# Nanobody variants against nucleoid-associated protein FD146_2238

A methionine surrounded by acidic side chains marks the modelled binding site on nucleoid-associated protein FD146_2238 from Chloroflexota. The site is largely helical, with a glycine-containing loop alongside.

Target sequence: MAKGFNRPAGGGQGGMMQQLQRLQQQMAEGQEKLAQETVTATAGGGAVKVTMTGDQKCQSVTIDPALLKDADAEMLQDLVLAAVNLALDQSRELQEKVMGPLAGGLPF

Starting nanobody (VHH) sequence: EVQLVESGGGLVQPGGSLTLSCAASGFTFSDYDMAWYRQAPGKKRELVAYISPDGDARYMKSVKGRFTISRDNAKNSVYLQMNSLRAEDTAVYYCAAENYPTPEDYWGQGTLVTVSS

Here is the predicted structure of the unmutated complex.
Amino acid sequence: MAKGFNRPAGGGQGGMMQQLQRLQQQMAEGQEKLAQETVTATAGGGAVKVTMTGDQKCQSVTIDPALLKDADAEMLQDLVLAAVNLALDQSRELQEKVMGPLAGGLPF
Amino acid sequence: EVQLVESGGGLVQPGGSLTLSCAASGFTFSDYDMAWYRQAPGKKRELVAYISPDGDARYMKSVKGRFTISRDNAKNSVYLQMNSLRAEDTAVYYCAAENYPTPEDYWGQGTLVTVSS
């Protein structure tokens, strides 16, 4: 019964439950960070810009007015599609950078 | 190292034609969108045309019907056939590659096209 009070090294900061709670808090903090950090993707030499959070909320789309004058609908659609897909990929990369170290402590 | 080298620029009369070439090295060319941009004096660099890895081409209205972009993935080269040239086409022409996932485009040094009587 006295063995139940003995803590891992660190004077009672041990225990599987405390480690799991700490990891859960770190994951929550990582998700909050992702909601605040952004990436910006471009297409057409900067004529289209998409800014997106690490949790994949689009914050802005910027289109150069010169592109609107001279591009047809298909050109504009292709550039917007490219910028959005690149922003999504960059957002996933940001998520891996932020959450990747934490995932190493998870079952999956 | 990535290199894009343009050639074929020069002086041409209005209504004339030129073919620009761009030779690429240092990356897997067949995976990239390739594009031509131009910059006239005092103006921003602007897109002219681009071509997907599969050969799907798109053109700005100002050049559609006069310019043709093409690529040869076996030669790591992209081309711009320019017909019915106008004074407004005078610019430095740049070859560019979209290198996903990096945020930077690769650019050539440019080739000057002058359309003048």

Numbering is sequential along each chain and follows no antibody scheme. In the starting model, binder L47, Y50 and M60 rest against that methionine, target M75, while binder K44, R58 and K64 pair with target D64, D78 and D72, respectively. All structures and outcomes here are computed, and none has been confirmed by experiment. Each trial mutates the parent sequence, meaning the best design up to that point.

## CDR2 and the helix around target D78

In trial 1, Y50F produces weaker predicted binding. Binder Y50 lies against target M75 and hydrogen-bonds to target D78. Phenylalanine keeps the ring but lacks the hydroxyl, and the variant cannot be placed reliably on the target, which suggests that the hydrogen bond matters.

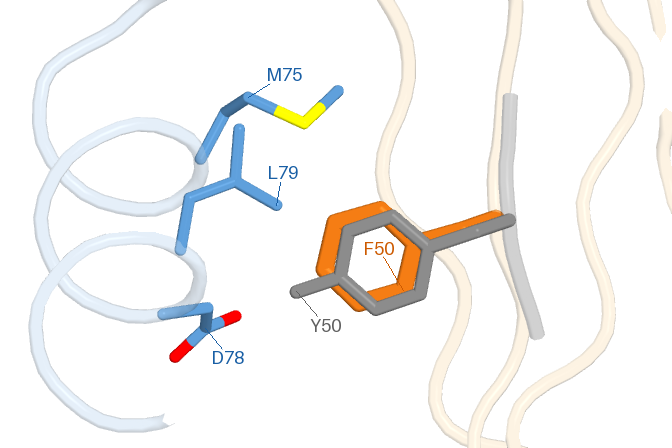
Y50F beside target M75, D78 and L79, with the old side chain in gray, the new one in orange and target residues in blue. Only one of the repeated predictions is pictured each time, with dashes for its possible hydrogen bonds; the text goes by what most predictions agree on, which may be fewer bonds.

With Y59E applied in trial 2, modelled binding is greatly reduced. Binder Y59 only grazes target M75, so its contacts do not explain why the variant has no dependable pose. An added negative charge may be unwelcome near this acidic surface, or the ring may support the nanobody's own structure.

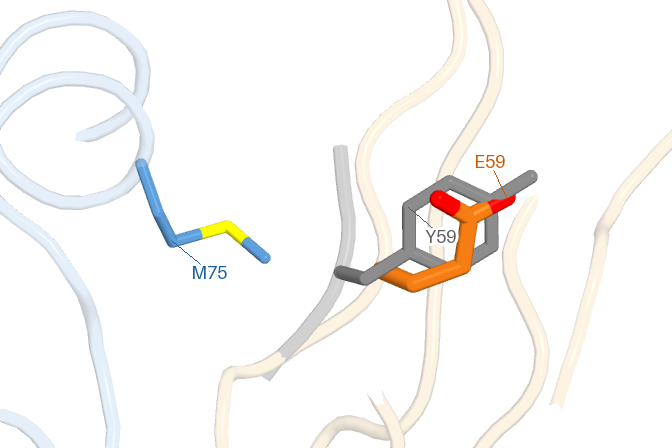
Y59E near target M75, with the variant laid onto the parent's pose.

Trial 3, R58N with Y100Q, yields a far looser binder in the prediction. In the parent, R58 forms a salt bridge with target D78 and leans on target E74, while Y100 in CDR3 meets target L86. The two amides give up a charge and a ring, and no clear binding mode remains. Either loss could be responsible.

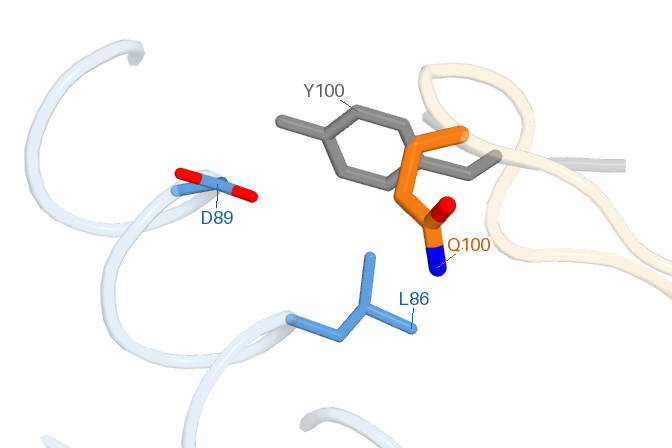
Y100Q near target L86 and D89, with the variant laid onto the parent's pose.

Trial 4 combines R58N, E98Y and P101M, and judged against the parent sequence, its predicted hold is much looser. In CDR3, E98 has no stable target contact and P101 only brushes target L86. Losing the R58 salt bridge is the simplest explanation, though the variant's placement is uncertain and the CDR3 mutations may contribute.

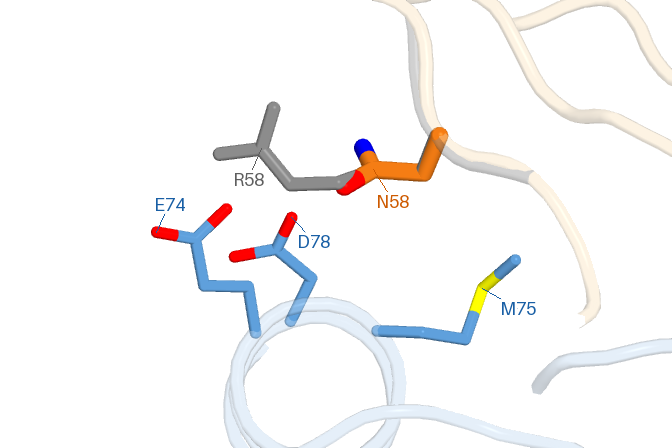
R58N near target E74, M75 and D78, with the variant laid onto the parent's pose.

The Y50W and R58M variant of trial 5 is predicted to bind far worse. Both binder partners of target D78 change at once, and the complex becomes ill defined. Methionine offers length without charge, and tryptophan offers bulk without the hydroxyl, so the aspartate plausibly goes unsatisfied.

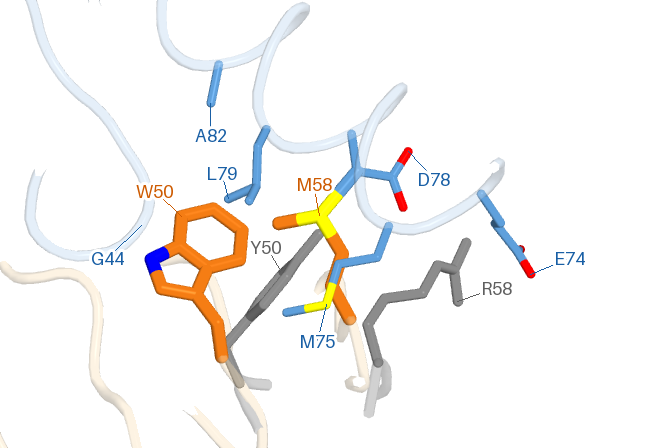
R58M and Y50W among target G44, E74, M75, D78, L79 and A82.

For R58V with Y59D in trial 6, computed binding deteriorates sharply. Valine cannot replace the salt bridge to target D78, and aspartate replaces the ring near target M75. No reliable pose emerges, perhaps because both mutations make CDR2 more negative opposite an acidic helix.

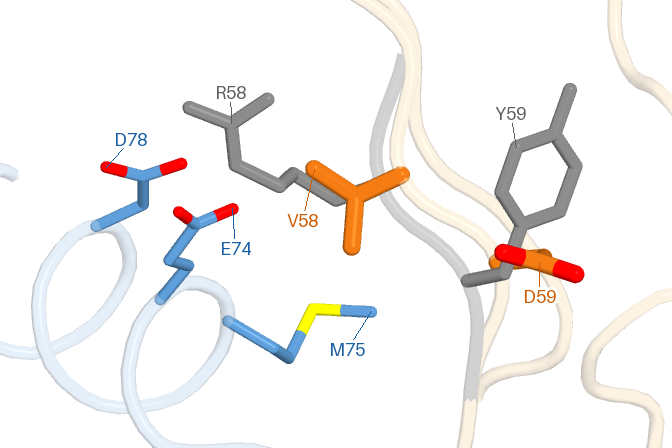
R58V and Y59D near target E74, M75 and D78, with the variant laid onto the parent's pose.

What R58T produces in trial 7 is much weaker predicted binding. Threonine is short and neutral, ill suited to taking over the contacts with target E74 and D78, and the variant finds no convincing position. This single mutation isolates R58, whose loss could also account for much of the decline in trials 3 to 6.

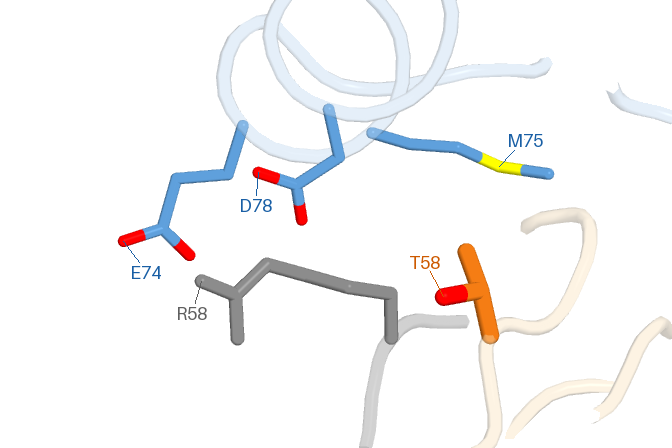
R58T beside target E74, M75 and D78.

## CDR3 and the edge at target L86

With P103G applied in trial 8, predicted binding is enhanced. Binder P103 has no lasting target contact, and glycine there only skims target L86. So light a touch hardly explains the gain, and a more flexible backbone may instead let CDR3 settle better. P103G joins the parent sequence.

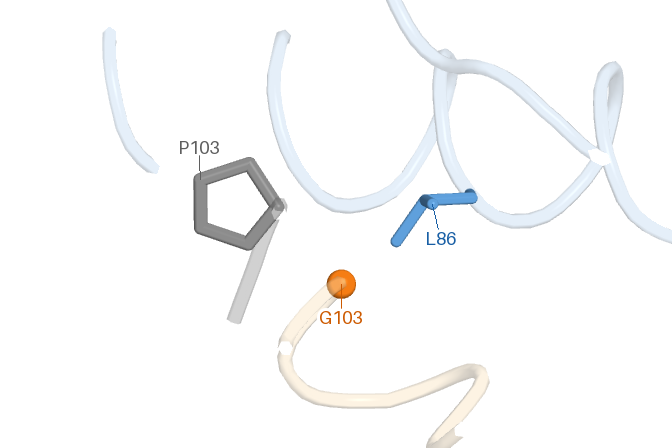
P103G near target L86, with the old binder laid onto the new pose.

Trial 9 applies D54S, P101L and E104R, yielding a tighter binder in the model. Binder positions 54 and 104 make no steady contact before or after, and L101 grazes target L86 and D89 as proline does. Removing two acids and adding an arginine may suit the target's negative charge, but no mutation can be credited alone. All three are carried forward.

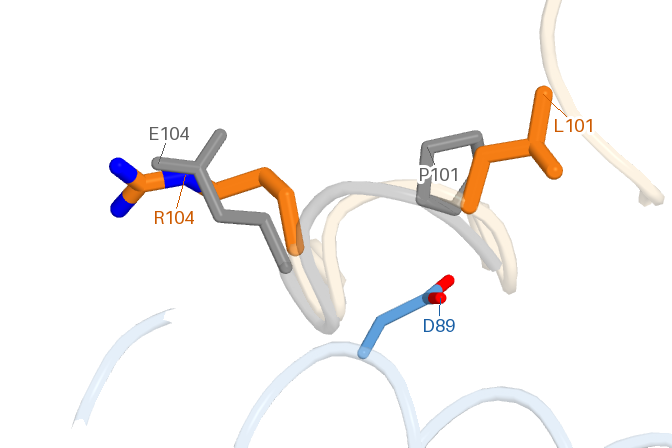
P101L and E104R with target D89.

## CDR2 and CDR3 across the helix and glycine loop

Trial 10 pairs R58N with Y100F, and its modelled hold is far looser than that of the parent sequence. In this parent, Y100 sits against target A43 and A82 and hydrogen-bonds to the backbone of target G44. The variant lacks both that hydroxyl and the charge that pairs with target D78, and it cannot be positioned with confidence.

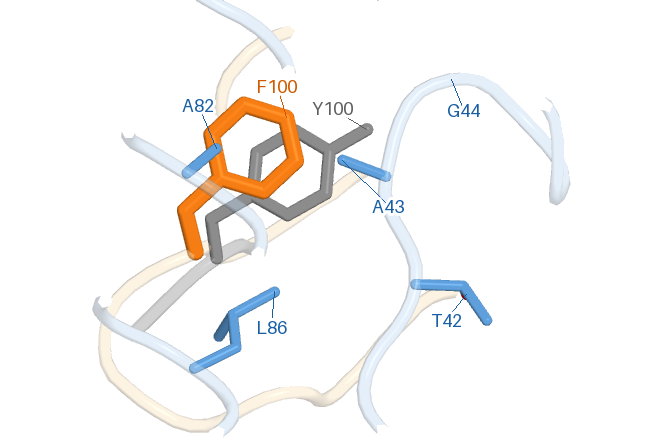
Y100F among target T42, A43, G44, A82 and L86.

The Y59F variant of trial 11 is expected to bind about as well as the parent sequence. Either ring lightly touches target M75, although binder Y50 loses the contact it has in this parent with target L79. Set beside Y59E, this suggests that the hydroxyl is dispensable as long as an uncharged ring remains. The parent keeps Y59.

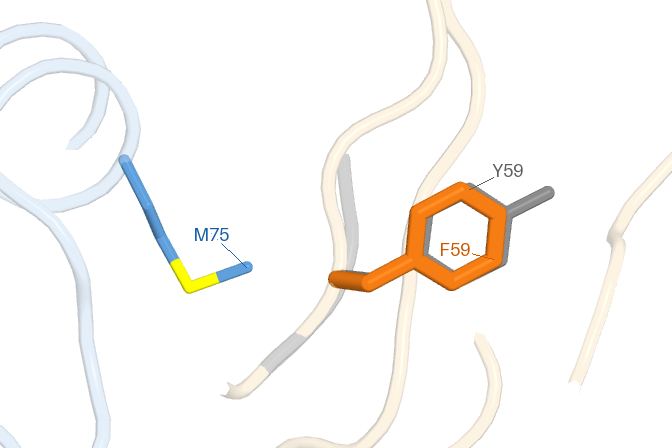
Y59F beside target M75.

For Y100Q with L101R in trial 12, predicted binding deteriorates. Glutamine only brushes target A82 and L86, giving up tyrosine's packing and its bond to target G44. Binder position 101 stays at the margin of target L86 and D89, so the contacts point to position 100, without isolating it.

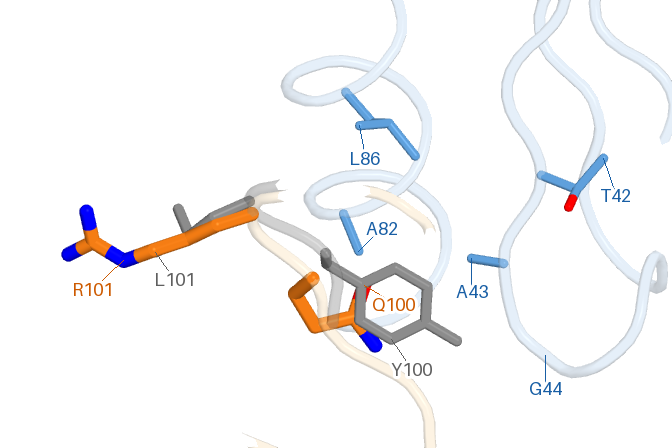
Y100Q and L101R near target T42, A43, G44, A82 and L86.

In trial 13, D56R and L101N produce tighter predicted binding. Binder D56 has no stable target partner, whereas R56 joins R58 in forming a salt bridge to target D78. N101 remains peripheral, and binder E98 gains a hydrogen bond to the backbone of target G45. The charge reversal is a plausible cause, though it is not tested alone. Both mutations enter the parent sequence.

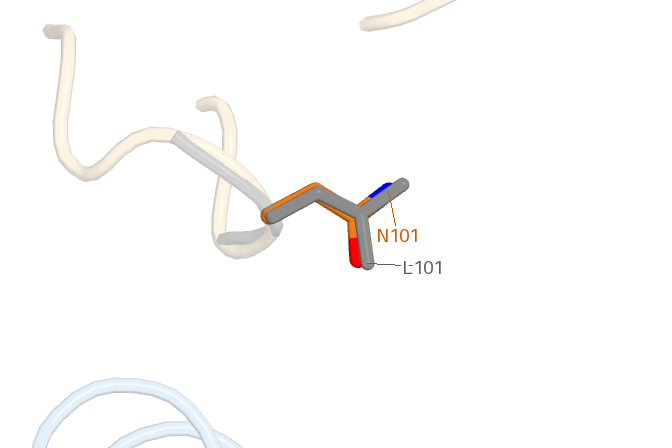
L101N, with no target residue close enough to be drawn.

With Y100E and N101R applied in trial 14, computed binding is reduced. Glutamate still meets target A82 but loses A43 and the bond to G44, and binder E98 lets go of target G45. R101 merely skims target L86 and D89, as asparagine does, so the poorer fit at the glycine loop seems the likelier cause.

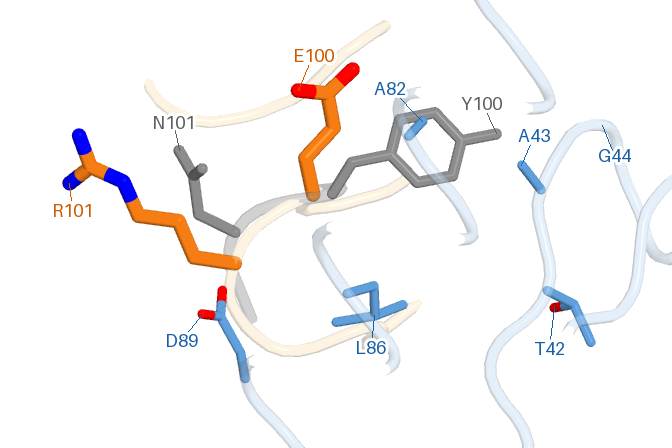
Y100E and N101R near target T42, A43, G44, A82, L86 and D89.

Y100L, applied alone in trial 15, yields a looser binder in the prediction. Leucine keeps the contact with target A82 but not those with A43 and G44. Binder E98 and framework W107 also lose their contacts with target G45. Hydrophobicity alone appears insufficient, and tyrosine may help seat nearby residues against the loop.

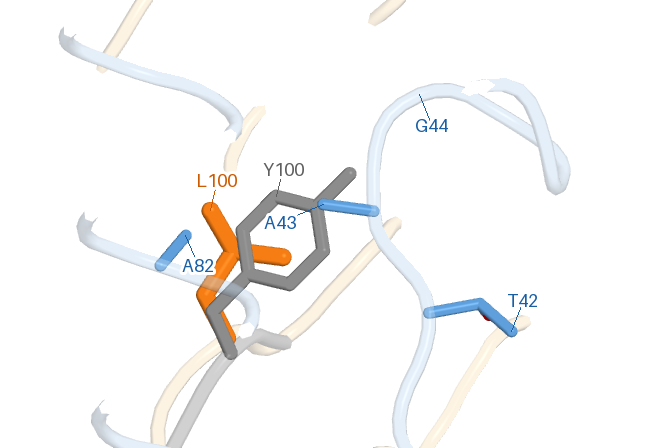
Y100L beside target T42, A43, G44 and A82.

Trial 16 introduces Y50K and E98L, and against the parent sequence its predicted hold is much looser. K50 forms a salt bridge with target D78 and still touches M75, but no longer covers L79. L98 loses the bond to target G45, and binder Y100's bond to G44 and W107's packing against G45 go too. An extra salt bridge apparently cannot offset these combined losses.

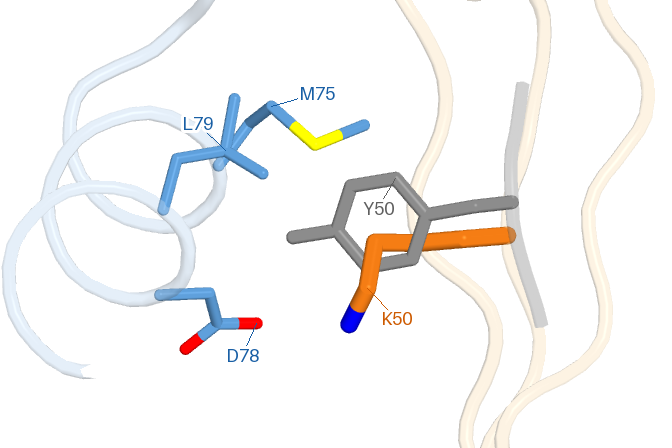
Y50K beside target M75, D78 and L79.

The R58E and E98D variant of trial 17 is predicted to bind far worse. Glutamate puts a negative charge where arginine pairs with target D78, and the shorter D98 may not reach target G45. With no trustworthy pose, both explanations are inferences, but binder R56 does not rescue this combination.

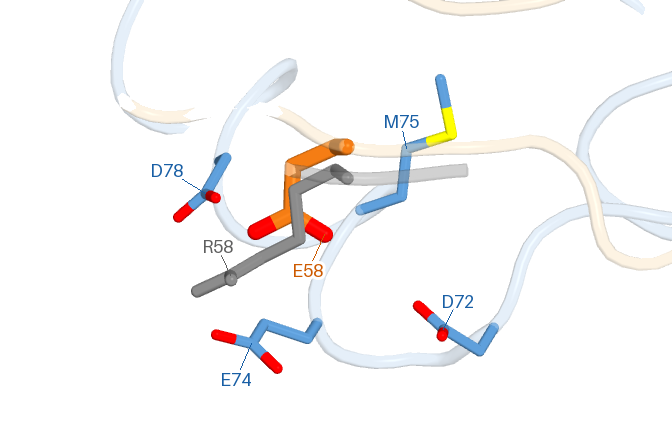
R58E near target D72, E74, M75 and D78.

For Y100F with T102R in trial 18, modelled binding deteriorates. Phenylalanine loses the hydrogen bond and only grazes target A43, G44 and A82. R102 adds a faint touch on target D89 to the one threonine makes on L86. Binder E98 and W107 lose target G45, and binder L47 replaces Y50 against target L79. The missing hydroxyl is a likely cause, though T102R may share in it.

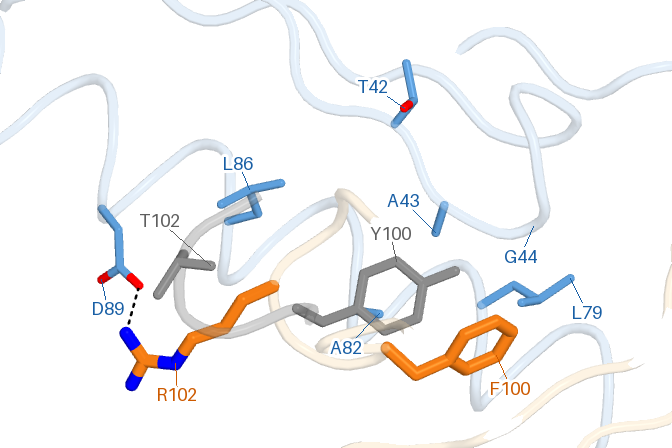
Y100F and T102R near target A43, G44, A82, L86 and D89.

## The whole interface

The best design is the variant from trial 13, which differs from the start by D54S, D56R, P101N, P103G and E104R. Its predicted binding is far better than that of the start, and its interface is modelled with moderate confidence.

Final sequence: EVQLVESGGGLVQPGGSLTLSCAASGFTFSDYDMAWYRQAPGKKRELVAYISPSGRARYMKSVKGRFTISRDNAKNSVYLQMNSLRAEDTAVYYCAAENYNTGRDYWGQGTLVTVSS

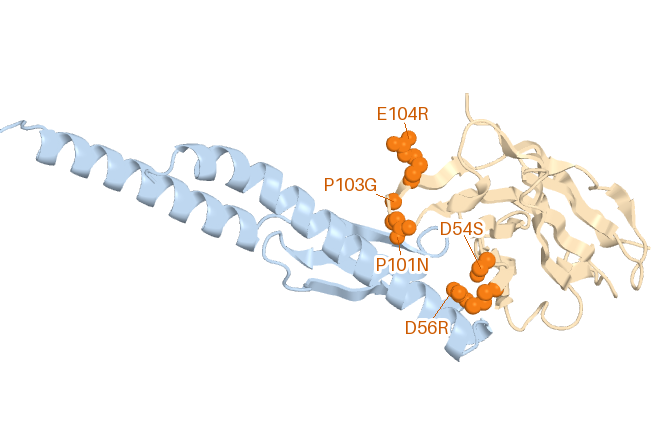
The final complex, with the target in pale blue, the binder in pale orange and side chains that differ from the start as orange spheres.

The predictions favor a binder that surrounds target D78 with arginine at 58 and tyrosine at 50, probably helped by another arginine at 56. At the glycine loop they favor tyrosine at binder position 100, which both packs and bonds to the backbone, with binder Y37, E98 and W107 alongside. Framework L47 and M60 cover target M75, while binder K44, K61, S62 and K64 engage target D64, D70 and D72, although no trial tests these framework positions.

Away from the main contacts, the predictions favor glycine at binder position 103, an aromatic ring at 59 and, more tentatively, fewer acids around the rim. They argue against replacing R58, placing an acid at 59, or exchanging either Y50 or Y100, even in variants that add positive charge.